# A nanobody on a helical face of a DUF1722 protein, step by step

The target is a DUF1722 domain-containing protein from Gammaproteobacteria; the sequence shown may be one domain of it. The binder is a nanobody, a single antibody domain of 112 residues. Residues are numbered sequentially along each chain, so the nanobody's numbers follow no antibody scheme.

Target sequence: MLKDGITRRALTEFHSRYKYQLMANDPVQYKALGKMLGSMGRSDPNEIAPLYFSELMAALKKCATRRTHTNVLQHLCGYLKQTISAEDKQEIQEVIGQYHQGIVPLIVPLTLLKHHFRQHPDPYVALQVYMQPHPENLSLRNAI

Starting nanobody: EVQLVESGGGLVQAGGSLRLSCVASGIDIEYHFTAWYRQPPGNERDWVATIYYDRTYYADSVKGRFTVSRDNAKNTLYLQMNSLEPEDTATYYCWDNIVDIWGQGTLVTVSS

Predicted structure:
């Protein structure tokens, strides 16, 4: 234990890493959790942390849908629009569309996006748990 | 109530400078990803600059000309814009990642 509780910085940084994973799994709770943290102000984060993590864990147990994954993939594509060619952007959009229609699995557009982010790193995208699937997370594996 | 309010926009000649402010109310932005975006007339909203704790990031089109900063005591995000070009004409918005909210925007017009 390096901290007996959580700091405002640590709680905020934790939430930032889960933005797109939460948006995929439970977009309603994503917004509610953001508001919970926003209303914290400069108060002691240890008063809200138990509720925050309880609600976060509940949201992360929900399975994302093709529709919510498509929304997330479109947001991620937006980070590349100023750095990649029009042809590459069109290819990404076509593959996201194929995923939305059920033609290809999630790993296809996700792998394509990861390829482009290796060439054009973005510091916010690099933090995202969504871009770093965990093999032991059964919900995430099943959604892919 | 959580709000972001931009100010400091206006008309400026090419080559000039302008400083935009974004005051946050109801949240503390010190450890948030906060960003400036801009929407040129008739176009999509484009990313301009981001500040995260003590790190800053810029779109290629503004690198070296724009500086993003934050005053934690005033809970305010700034965008210092130098060497302005007509292509910088846009409505400028600030954004906070934690609550995922936008300000209402401030118009910057750069005349030739």
């Amino acid at each position: 234990m390096l901290k007996d509780g959580i700091t405002r910085r640590a709680l905020t940084e934790f939430h930032s890493r889960y933005k797109y994973q939460l948006m995929a799994n439970d977009p309603v709770q994503y917004k509610a959790l953001g508001k919970m943290l926003g209303s914290m102000g400069r108060s002691d984060p240890n008063e809200i942390a138990p509720l925050y993590f309880s609600e976060l864990m509940a949201a992360l147990k929900k399975c994302a849908t093709r529709r919510t994954h498509t929304n997330v993939l479109q947001h991620l594509c937006g980070y590349l629009k100023q750095t990649i060619s029009a042809e590459d952007k069109q290819e990404i959009q076509e593959v996201i569309g194929q995923y939305h229609q059920g033609i290809v699995p999630l790993i296809v557009p996700l792998t394509l996006l990861k390829h482009h982010f290796r060439q054009h790193p973005d510091p916010y995208v690099a933090l995202q748990v969504y871009m770093q699937p965990h093999p032991e997370n059964l919900s995430l594996r099943n959604a892919i | 109530e959580v709000q972001l309010v931009e100010s400091g926009g206006g008309l400026v000649q090419a080559g000039g400078s302008l400083r935009l402010s974004c005051v946050a109310s109801g949240i503390d932005i010190e450890y948030h990803f906060t960003a400036w975006y801009r929407q040129p007339p008739g176009n999509e909203r484009d990313w301009v600059a981001t500040i995260y704790y003590d790190r800053t990031y810029y779109a290629d089109s503004v690198k070296g000309r724009f500086t993003v900063s934050r005053d934690n005591a005033k809970n305010t995000l700034y965008l210092q814009m130098n060497s302005l070009e007509p292509e910088d004409t846009a409505t400028y918005y600030c954004w906070d990642n934690i609550v995922d909210i936008w300000g209402q925007g401030t118009l910057v017009t750069v005349s030739s």

Everything here is computed, not measured: the structures are predicted, and each verdict on binding comes from how the interface in them scores.

In the starting model, the nanobody sits on a mostly helical face of the target. The first binding loop, CDR1, lies over target residues R8, R9, T12 and G38, with F33 reaching Y124 and L127. In CDR2, Y52 and Y53 hydrogen-bond to the target's E13 and R9, and Y57 rests on P123. In CDR3, W95 and N97 meet Y124, I98 sits among T12, H15 and L37, and D100 pairs with Y30. Framework residues E44 and D46 form salt bridges with the target's K81.

Each step below makes one edit to the best design so far and asks how the predicted binding responds.

## Step 1: I98Q

I98, in CDR3, lies against the target's T12, H15 and L37. The edit swaps its greasy side chain for a polar amide of similar length. Is predicted binding impaired by I98Q?

Yes, severely, and the starting design remains the one to beat. The model finds no dependable placement for Q98, so there are no new contacts to read. A likely reason is that an amide is costly to bury where an oily side chain sat beside L37.

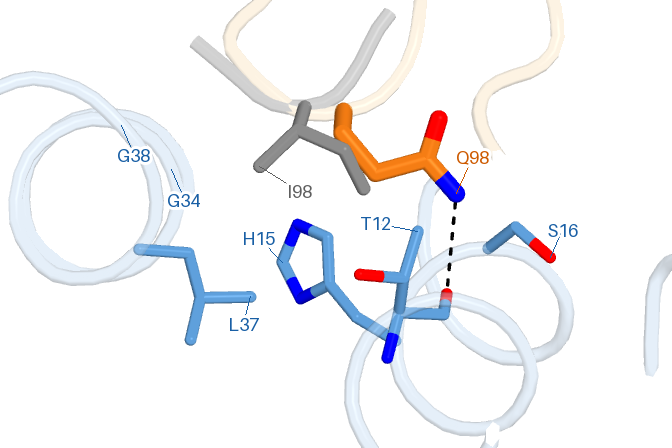
Close-up of I98Q, with the old side chain in gray, the new one in orange and the target's T12, H15, S16, G34, L37 and G38 in blue. In every panel, a dashed line is a polar contact in that particular model; the discussion ignores those that don't recur across predictions.

## Step 2: D100W

D100, also in CDR3, hydrogen-bonds to the target's Y30 and lies against its ring. The edit replaces a small, charged side chain with the largest aromatic one. With D100W, is binding to the target tightened or loosened?

Loosened by a wide margin, the model suggests, so D100 stays. W100 has no well-defined position in the prediction, and the contacts cannot say what fails. Tryptophan's bulk and its lack of negative charge are both plausible causes.

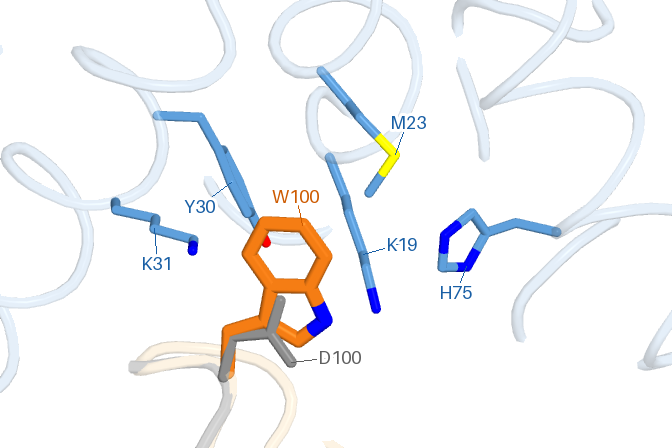
Close-up of D100W, showing the target's K19, M23, Y30, K31 and H75.

## Step 3: F33L

F33, in CDR1, presses on the target's Y124 and L127. The edit keeps the side chain greasy but removes the ring. How does the F33L variant stack up against the best design so far on predicted binding?

Behind it, so F33 is kept. L33 still meets Y124 but no longer L127. Elsewhere, D100 gains a salt bridge with the target's K31, while H32 loses T12 and Y52 loses its hydrogen bond to E13. Leucine is probably too small to cover both of the residues that the ring covered.

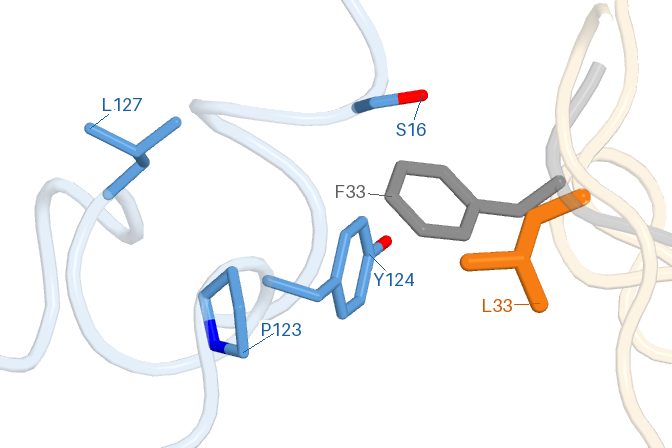
Close-up of F33L, showing the target's S16, P123, Y124 and L127.

## Step 4: Y57R

Y57, in CDR2, rests on the target's P123. The edit trades its ring for a long, positively charged side chain, with the target's D122 next door. Is the Y57R variant a stronger binder than the best design so far?

No, it is predicted to be weaker, and Y57 stays. R57 does form a salt bridge with D122 and still touches P123, but the salt bridge between the binder's E30 and the target's R8 disappears. The new charge pair apparently does not make up for what is lost, perhaps including the aromatic surface against proline.

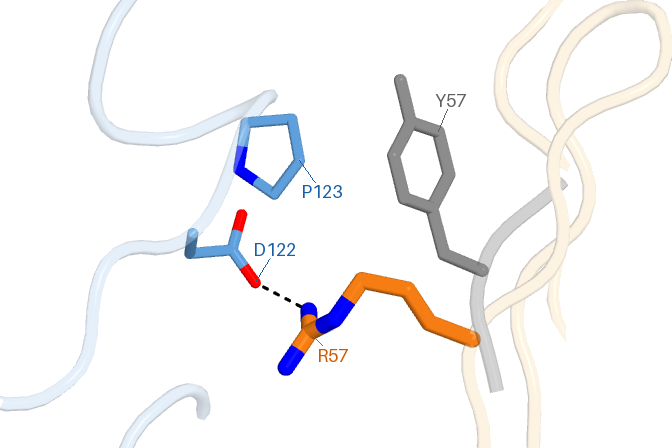
Close-up of Y57R, showing the target's D122 and P123.

## Step 5: E30Y

E30, in CDR1, forms a salt bridge with the target's R8. The edit puts a neutral aromatic side chain in place of the negative charge. Is predicted binding impaired by E30Y?

Yes, it is impaired, and E30 is retained. Y30 of the binder makes no lasting contact with the target. D28 also loses its salt bridge with R42, and Y31 loses its contact with T12. The simplest inference is that a negative charge suits this arginine-bearing patch better than a neutral ring does.

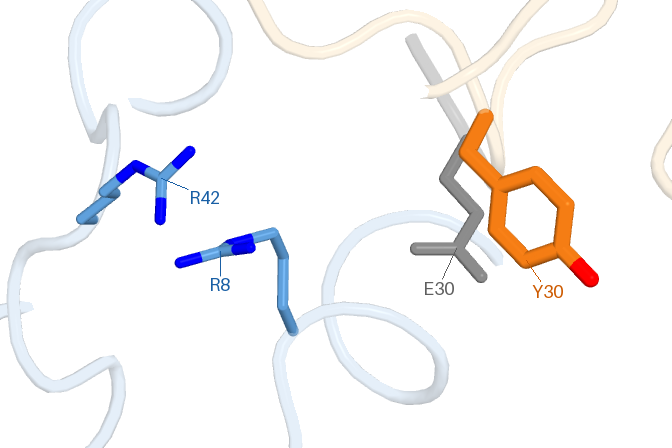
Close-up of E30Y, showing the target's R8 and R42.

## Step 6: Y52Q

Y52, in CDR2, hydrogen-bonds to the target's E13. The edit keeps a polar group but loses the ring and some reach. With Y52Q, is binding to the target tightened or loosened?

Loosened, by the model's reckoning, so Y52 stays. Q52 only grazes E13, and the neighboring Y53 loses its hydrogen bond to R9. Glutamine, the shorter of the two side chains, may not reach E13 well enough to replace tyrosine.

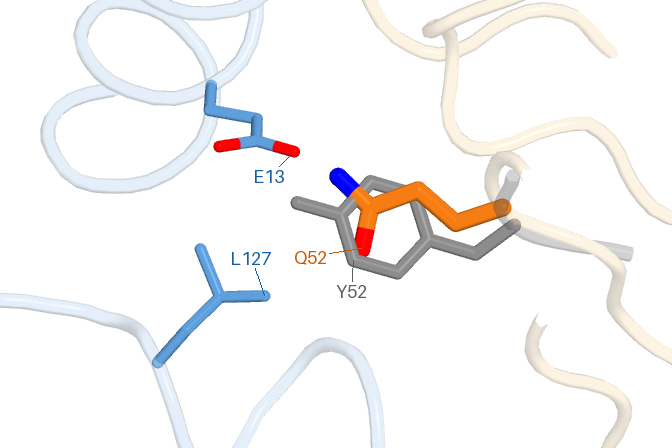
Close-up of Y52Q, showing the target's E13 and L127.

## Step 7: Y53L

Y53, in CDR2, both hydrogen-bonds to the target's R9 and lies against it. The edit gives up the hydroxyl and the ring for a smaller, purely greasy side chain. How does the Y53L variant stack up against the best design so far on predicted binding?

Ahead of it, so L53 is carried forward and every later step builds on it. L53 keeps the contact with R9 without the hydrogen bond, and I98 now also touches the target's G34. Perhaps leucine can lie along the arginine's carbon chain without burying a polar hydroxyl.

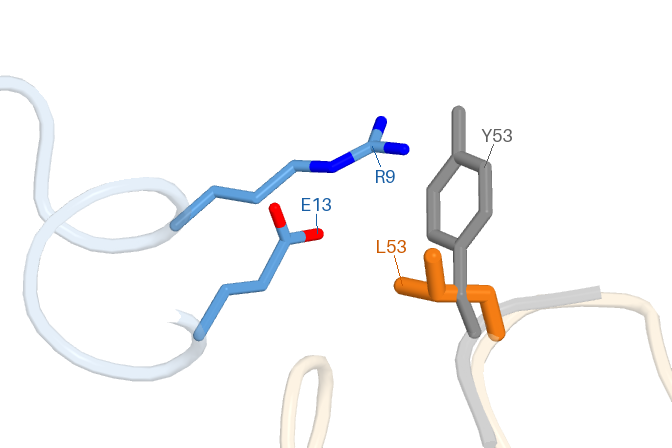
Close-up of Y53L, showing the target's R9 and E13.

## Step 8: Y57F

Y57 is still resting on the target's P123. This edit removes only its hydroxyl and leaves the ring. Is the Y57F variant a stronger binder than the best design so far?

No, the two are predicted to be about equivalent, and the design with Y57 is kept. F57 rests on P123 just as tyrosine did. The hydroxyl seems to add little here, which fits the idea from Y57R that the ring is the useful part.

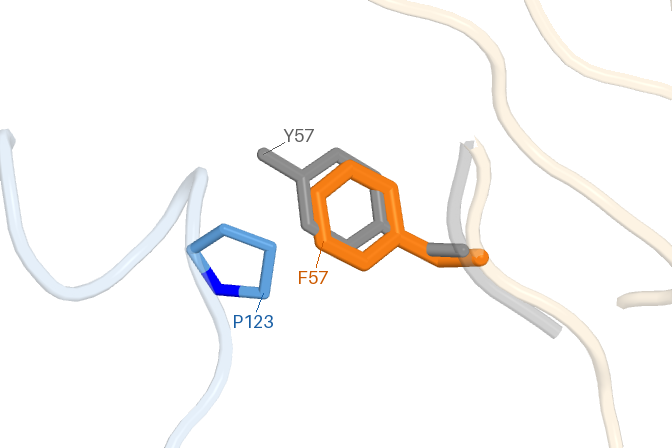
Close-up of Y57F, showing the target's P123.

## Step 9: Y52F

Y52 hydrogen-bonds to the target's E13. This edit takes away the hydroxyl and nothing else. Is predicted binding impaired by Y52F?

Yes, heavily, and Y52 stays. F52 gets no reliable position in the model, so the contacts cannot show the cause. Since the ring is unchanged, the missing hydroxyl, and with it any hydrogen bond to E13, is the natural suspect.

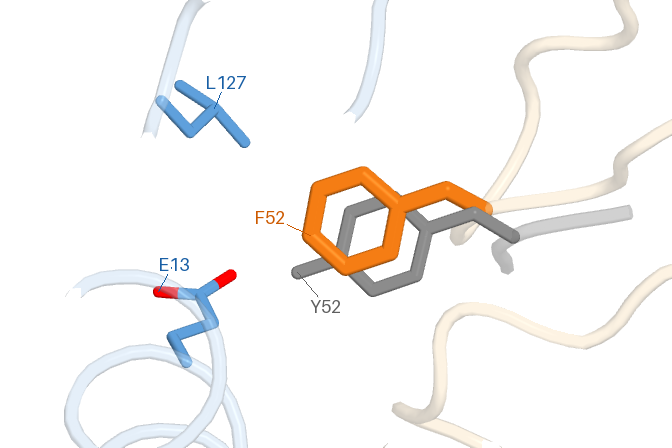
Close-up of Y52F, showing the target's E13 and L127.

## Step 10: Y52N

At the same position, opposite the target's E13, this edit swaps tyrosine for a short amide. With Y52N, is binding to the target tightened or loosened?

Much loosened, on the prediction, so Y52 is kept again. N52 is not placed with any certainty either. Asparagine is polar but even shorter than glutamine, so lack of reach is a reasonable guess.

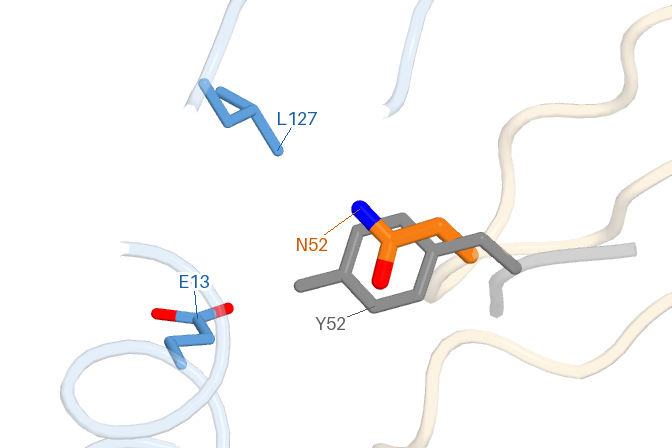
Close-up of Y52N, showing the target's E13 and L127.

## Step 11: I98L

In the best design so far, I98 touches the target's T12, H15 and G34. The edit keeps the same atoms but moves the branch point of the side chain. How does the I98L variant stack up against the best design so far on predicted binding?

Far behind it, so I98 remains. L98 touches all three residues and L37 as well, yet the surroundings shift: N97 gives up S16 for K19, Y52 loses E13, and the backbone of V99 lets go of K31. The pocket seems sensitive to the shape of the side chain as well as its greasiness.

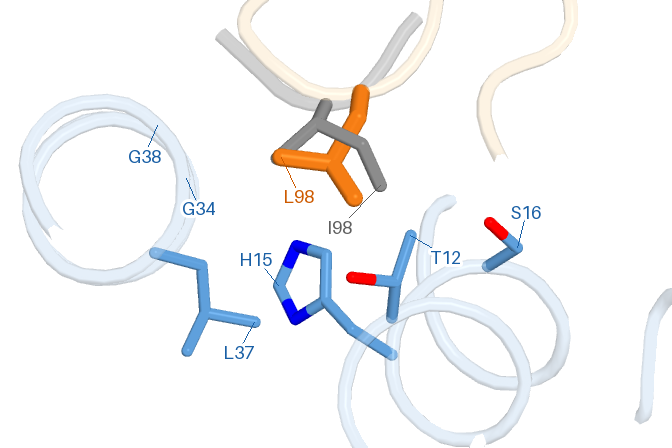
Close-up of I98L, showing the target's T12, H15, S16, G34, L37 and G38.

## Step 12: I27N

I27, in CDR1, sits against the target's G38. The edit makes this side chain polar. Is the I27N variant a stronger binder than the best design so far?

No, it comes out roughly equivalent, and I27 is kept. N27 still touches G38, though in CDR3 N97 loses its hydrogen bond to Y124, I98 its contact with G34, and V99 its backbone hydrogen bond to K31. Why those losses cost so little is not clear from the contacts; at position 27 itself, a glycine offers no side chain to match.

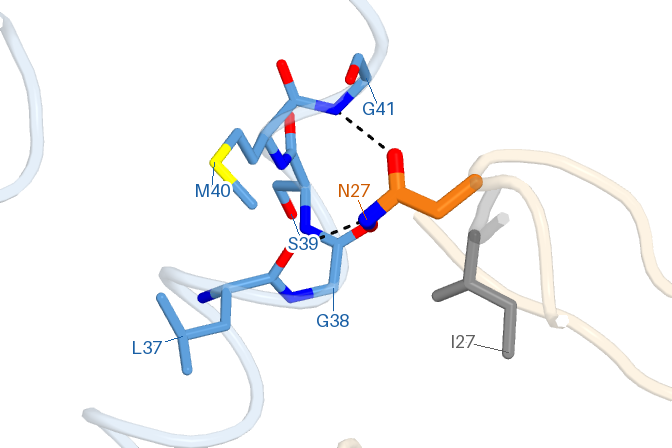
Close-up of I27N, showing the target's L37, G38, S39, M40 and G41.

## Step 13: F33L

The edit from step 3 returns, now in a binder that carries L53. F33 again covers the target's Y124 and L127. Is predicted binding impaired by F33L in this setting?

Yes, and by more than before, so F33 stays. L33 again holds Y124 and loses L127. D100 gains a salt bridge with K31 and N97 a backbone hydrogen bond to K19, while Y52 loses E13 and V99 loses K31. The lost ring surface remains the likeliest reason.

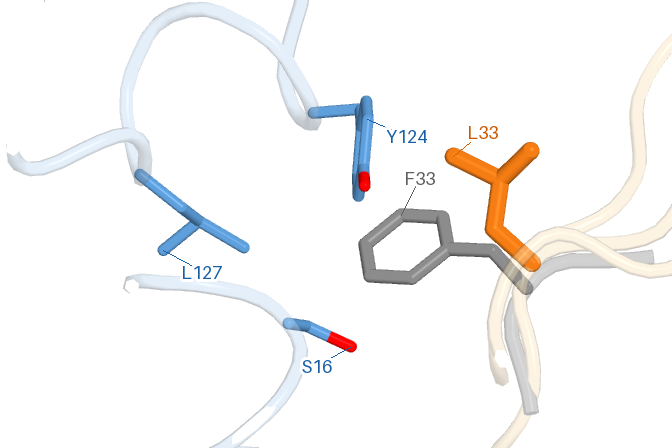
Close-up of F33L in the later design, showing the target's S16, Y124 and L127.

## Step 14: N97D

N97, in CDR3, hydrogen-bonds to the target's S16 and Y124 and lies against Y124. The edit keeps its size and shape but adds a negative charge. With N97D, is binding to the target tightened or loosened?

Tightened, according to the model, so D97 joins L53 in the best design so far. D97 keeps all of its predecessor's contacts, while Y31 loses T12, Y52 loses E13 and I98 loses G34. The gain therefore does not come from a longer list of contacts; a negative charge near the target's K19 may be what helps.

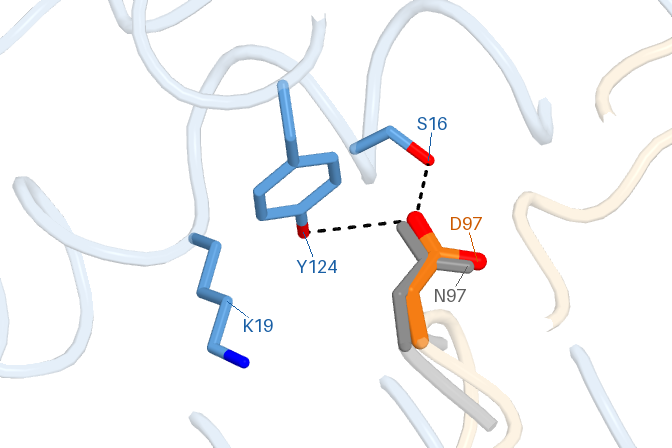
Close-up of N97D, showing the target's S16, K19 and Y124.

## Step 15: I98V

I98 now lies against the target's T12, H15 and L37. The edit trims one carbon and keeps the branching next to the backbone. How does the I98V variant stack up against the best design so far on predicted binding?

Behind it, so I98 is kept. V98 only skims its neighbors, even though Y31 regains T12 and Y52 regains its hydrogen bond to E13. Valine is probably a little too small to fill the space.

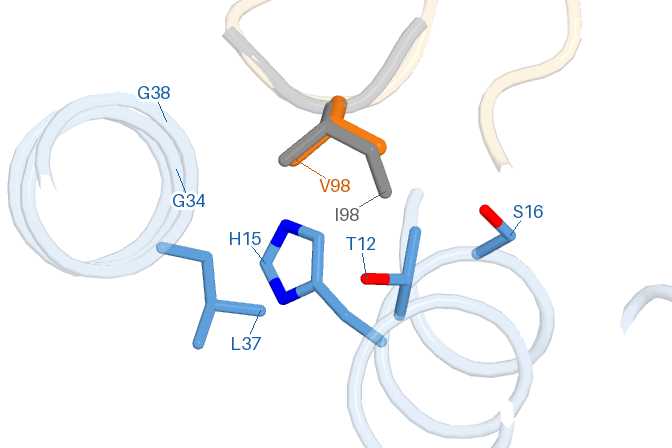
Close-up of I98V, showing the target's T12, H15, S16, G34, L37 and G38.

## Step 16: F33N

F33 still covers the target's Y124 and L127. This edit replaces the ring with a short, polar side chain. Is the F33N variant a stronger binder than the best design so far?

No, it is predicted to be much weaker, and F33 stays. N33 touches Y124 but not L127. W95 also loses Y124, H32 loses T12, and the backbone of W47 loses Q82, with only Y31's contact with T12 gained. A small amide is a poor stand-in for a large greasy ring.

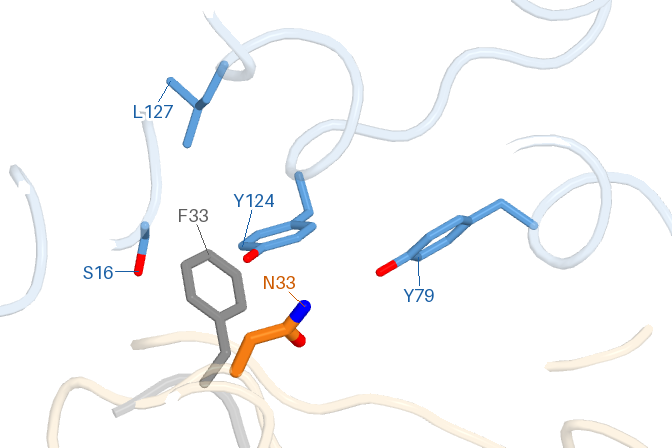
Close-up of F33N, showing the target's S16, Y79, Y124 and L127.

## Step 17: F33M

The last variant at this position is a long, flexible, greasy side chain, again facing the target's Y124 and L127. Is predicted binding impaired by F33M?

Yes, strongly, and F33 is kept. M33 holds Y124 and misses L127, as the other replacements did. D28 loses its contact with R42, and the backbones of R45 and V99 lose K81 and K31, while Y31 gains T12. Greasiness and length do not seem to replace a flat, rigid ring.

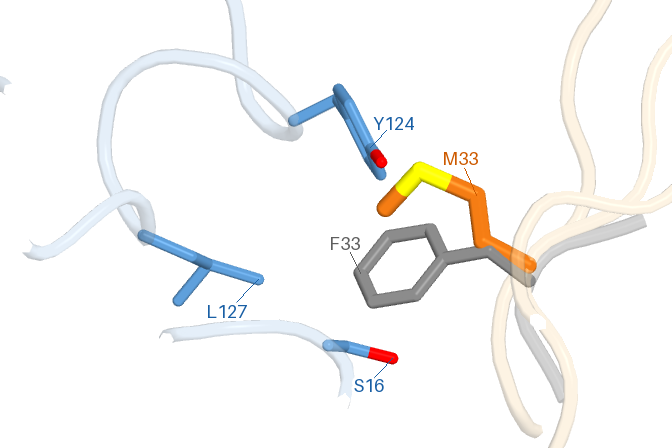
Close-up of F33M, showing the target's S16, Y124 and L127.

## Step 18: D97S

D97 hydrogen-bonds to the target's S16 and Y124. The edit leaves a small hydroxyl and no charge. With D97S, is binding to the target tightened or loosened?

Greatly loosened, as modelled, so D97 stays. S97 still touches Y124 but makes neither hydrogen bond. Contacts from H32 to T12, W95 to Y124 and I98 to L37 go too, although Y31 regains T12 and Y52 regains E13. Serine is shorter and neutral, which may explain both missing bonds.

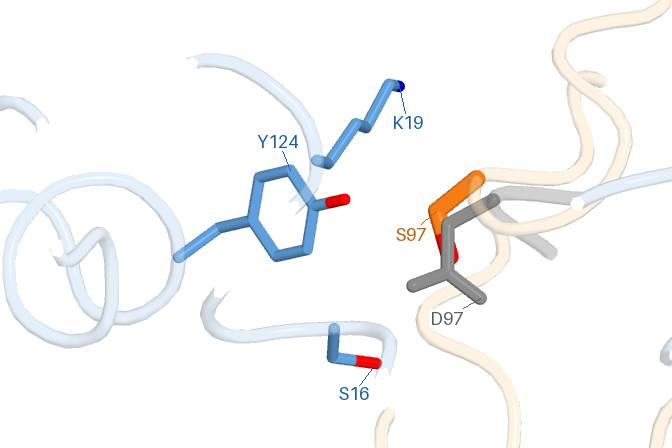
Close-up of D97S, showing the target's S16, K19 and Y124.

## The best design

The best design overall is the starting nanobody with Y53L + N97D. It is predicted to bind far better than the start, though the model is only moderately confident in its interface.

Final nanobody: EVQLVESGGGLVQAGGSLRLSCVASGIDIEYHFTAWYRQPPGNERDWVATIYLDRTYYADSVKGRFTVSRDNAKNTLYLQMNSLEPEDTATYYCWDDIVDIWGQGTLVTVSS

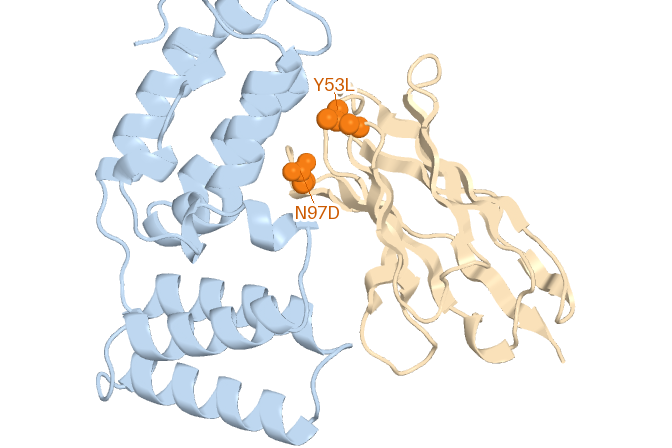
The whole final complex, with the target in pale blue, the binder in pale orange and the side chains that differ from the start as orange spheres.

## What this target wants from a binder

The predictions favor a binder that fits a few greasy spots closely and places negative charge among the target's many basic residues.

Position 33 wants phenylalanine. Leucine, asparagine and methionine all keep Y124, lose L127 and score worse. Position 98 wants isoleucine: glutamine is too polar, valine appears too small, and leucine fails despite touching more of the target. Position 57 wants an aromatic ring on P123, with or without its hydroxyl, and arginine is worse even with a salt bridge to D122.

Position 97 favors aspartate, which can hydrogen-bond to S16 and Y124 while carrying a negative charge; asparagine is second and serine far behind. Position 53 favors leucine over tyrosine against R9, so a hydrogen bond is not always worth keeping. Position 27 tolerates either isoleucine or asparagine beside G38.

Some lessons are less certain. Tyrosine is the best residue tried at position 52, yet its hydrogen bond to E13 is absent from the final model, so that bond cannot be the whole story. Glutamate beats tyrosine at position 30, although its salt bridge with R8 is also missing at the end. At position 100 only tryptophan was tried, and it did badly; aspartate there meets Y30, K19 and K31 in the final model. Salt bridges from D28 to R8 and R42, and from E44 and D46 to K81, fit the same preference for negative charge, but those positions were never varied.

What to avoid, then, is shrinking or reshaping the side chains at 33 and 98, removing the charge at 97, and judging an edit by its number of contacts alone.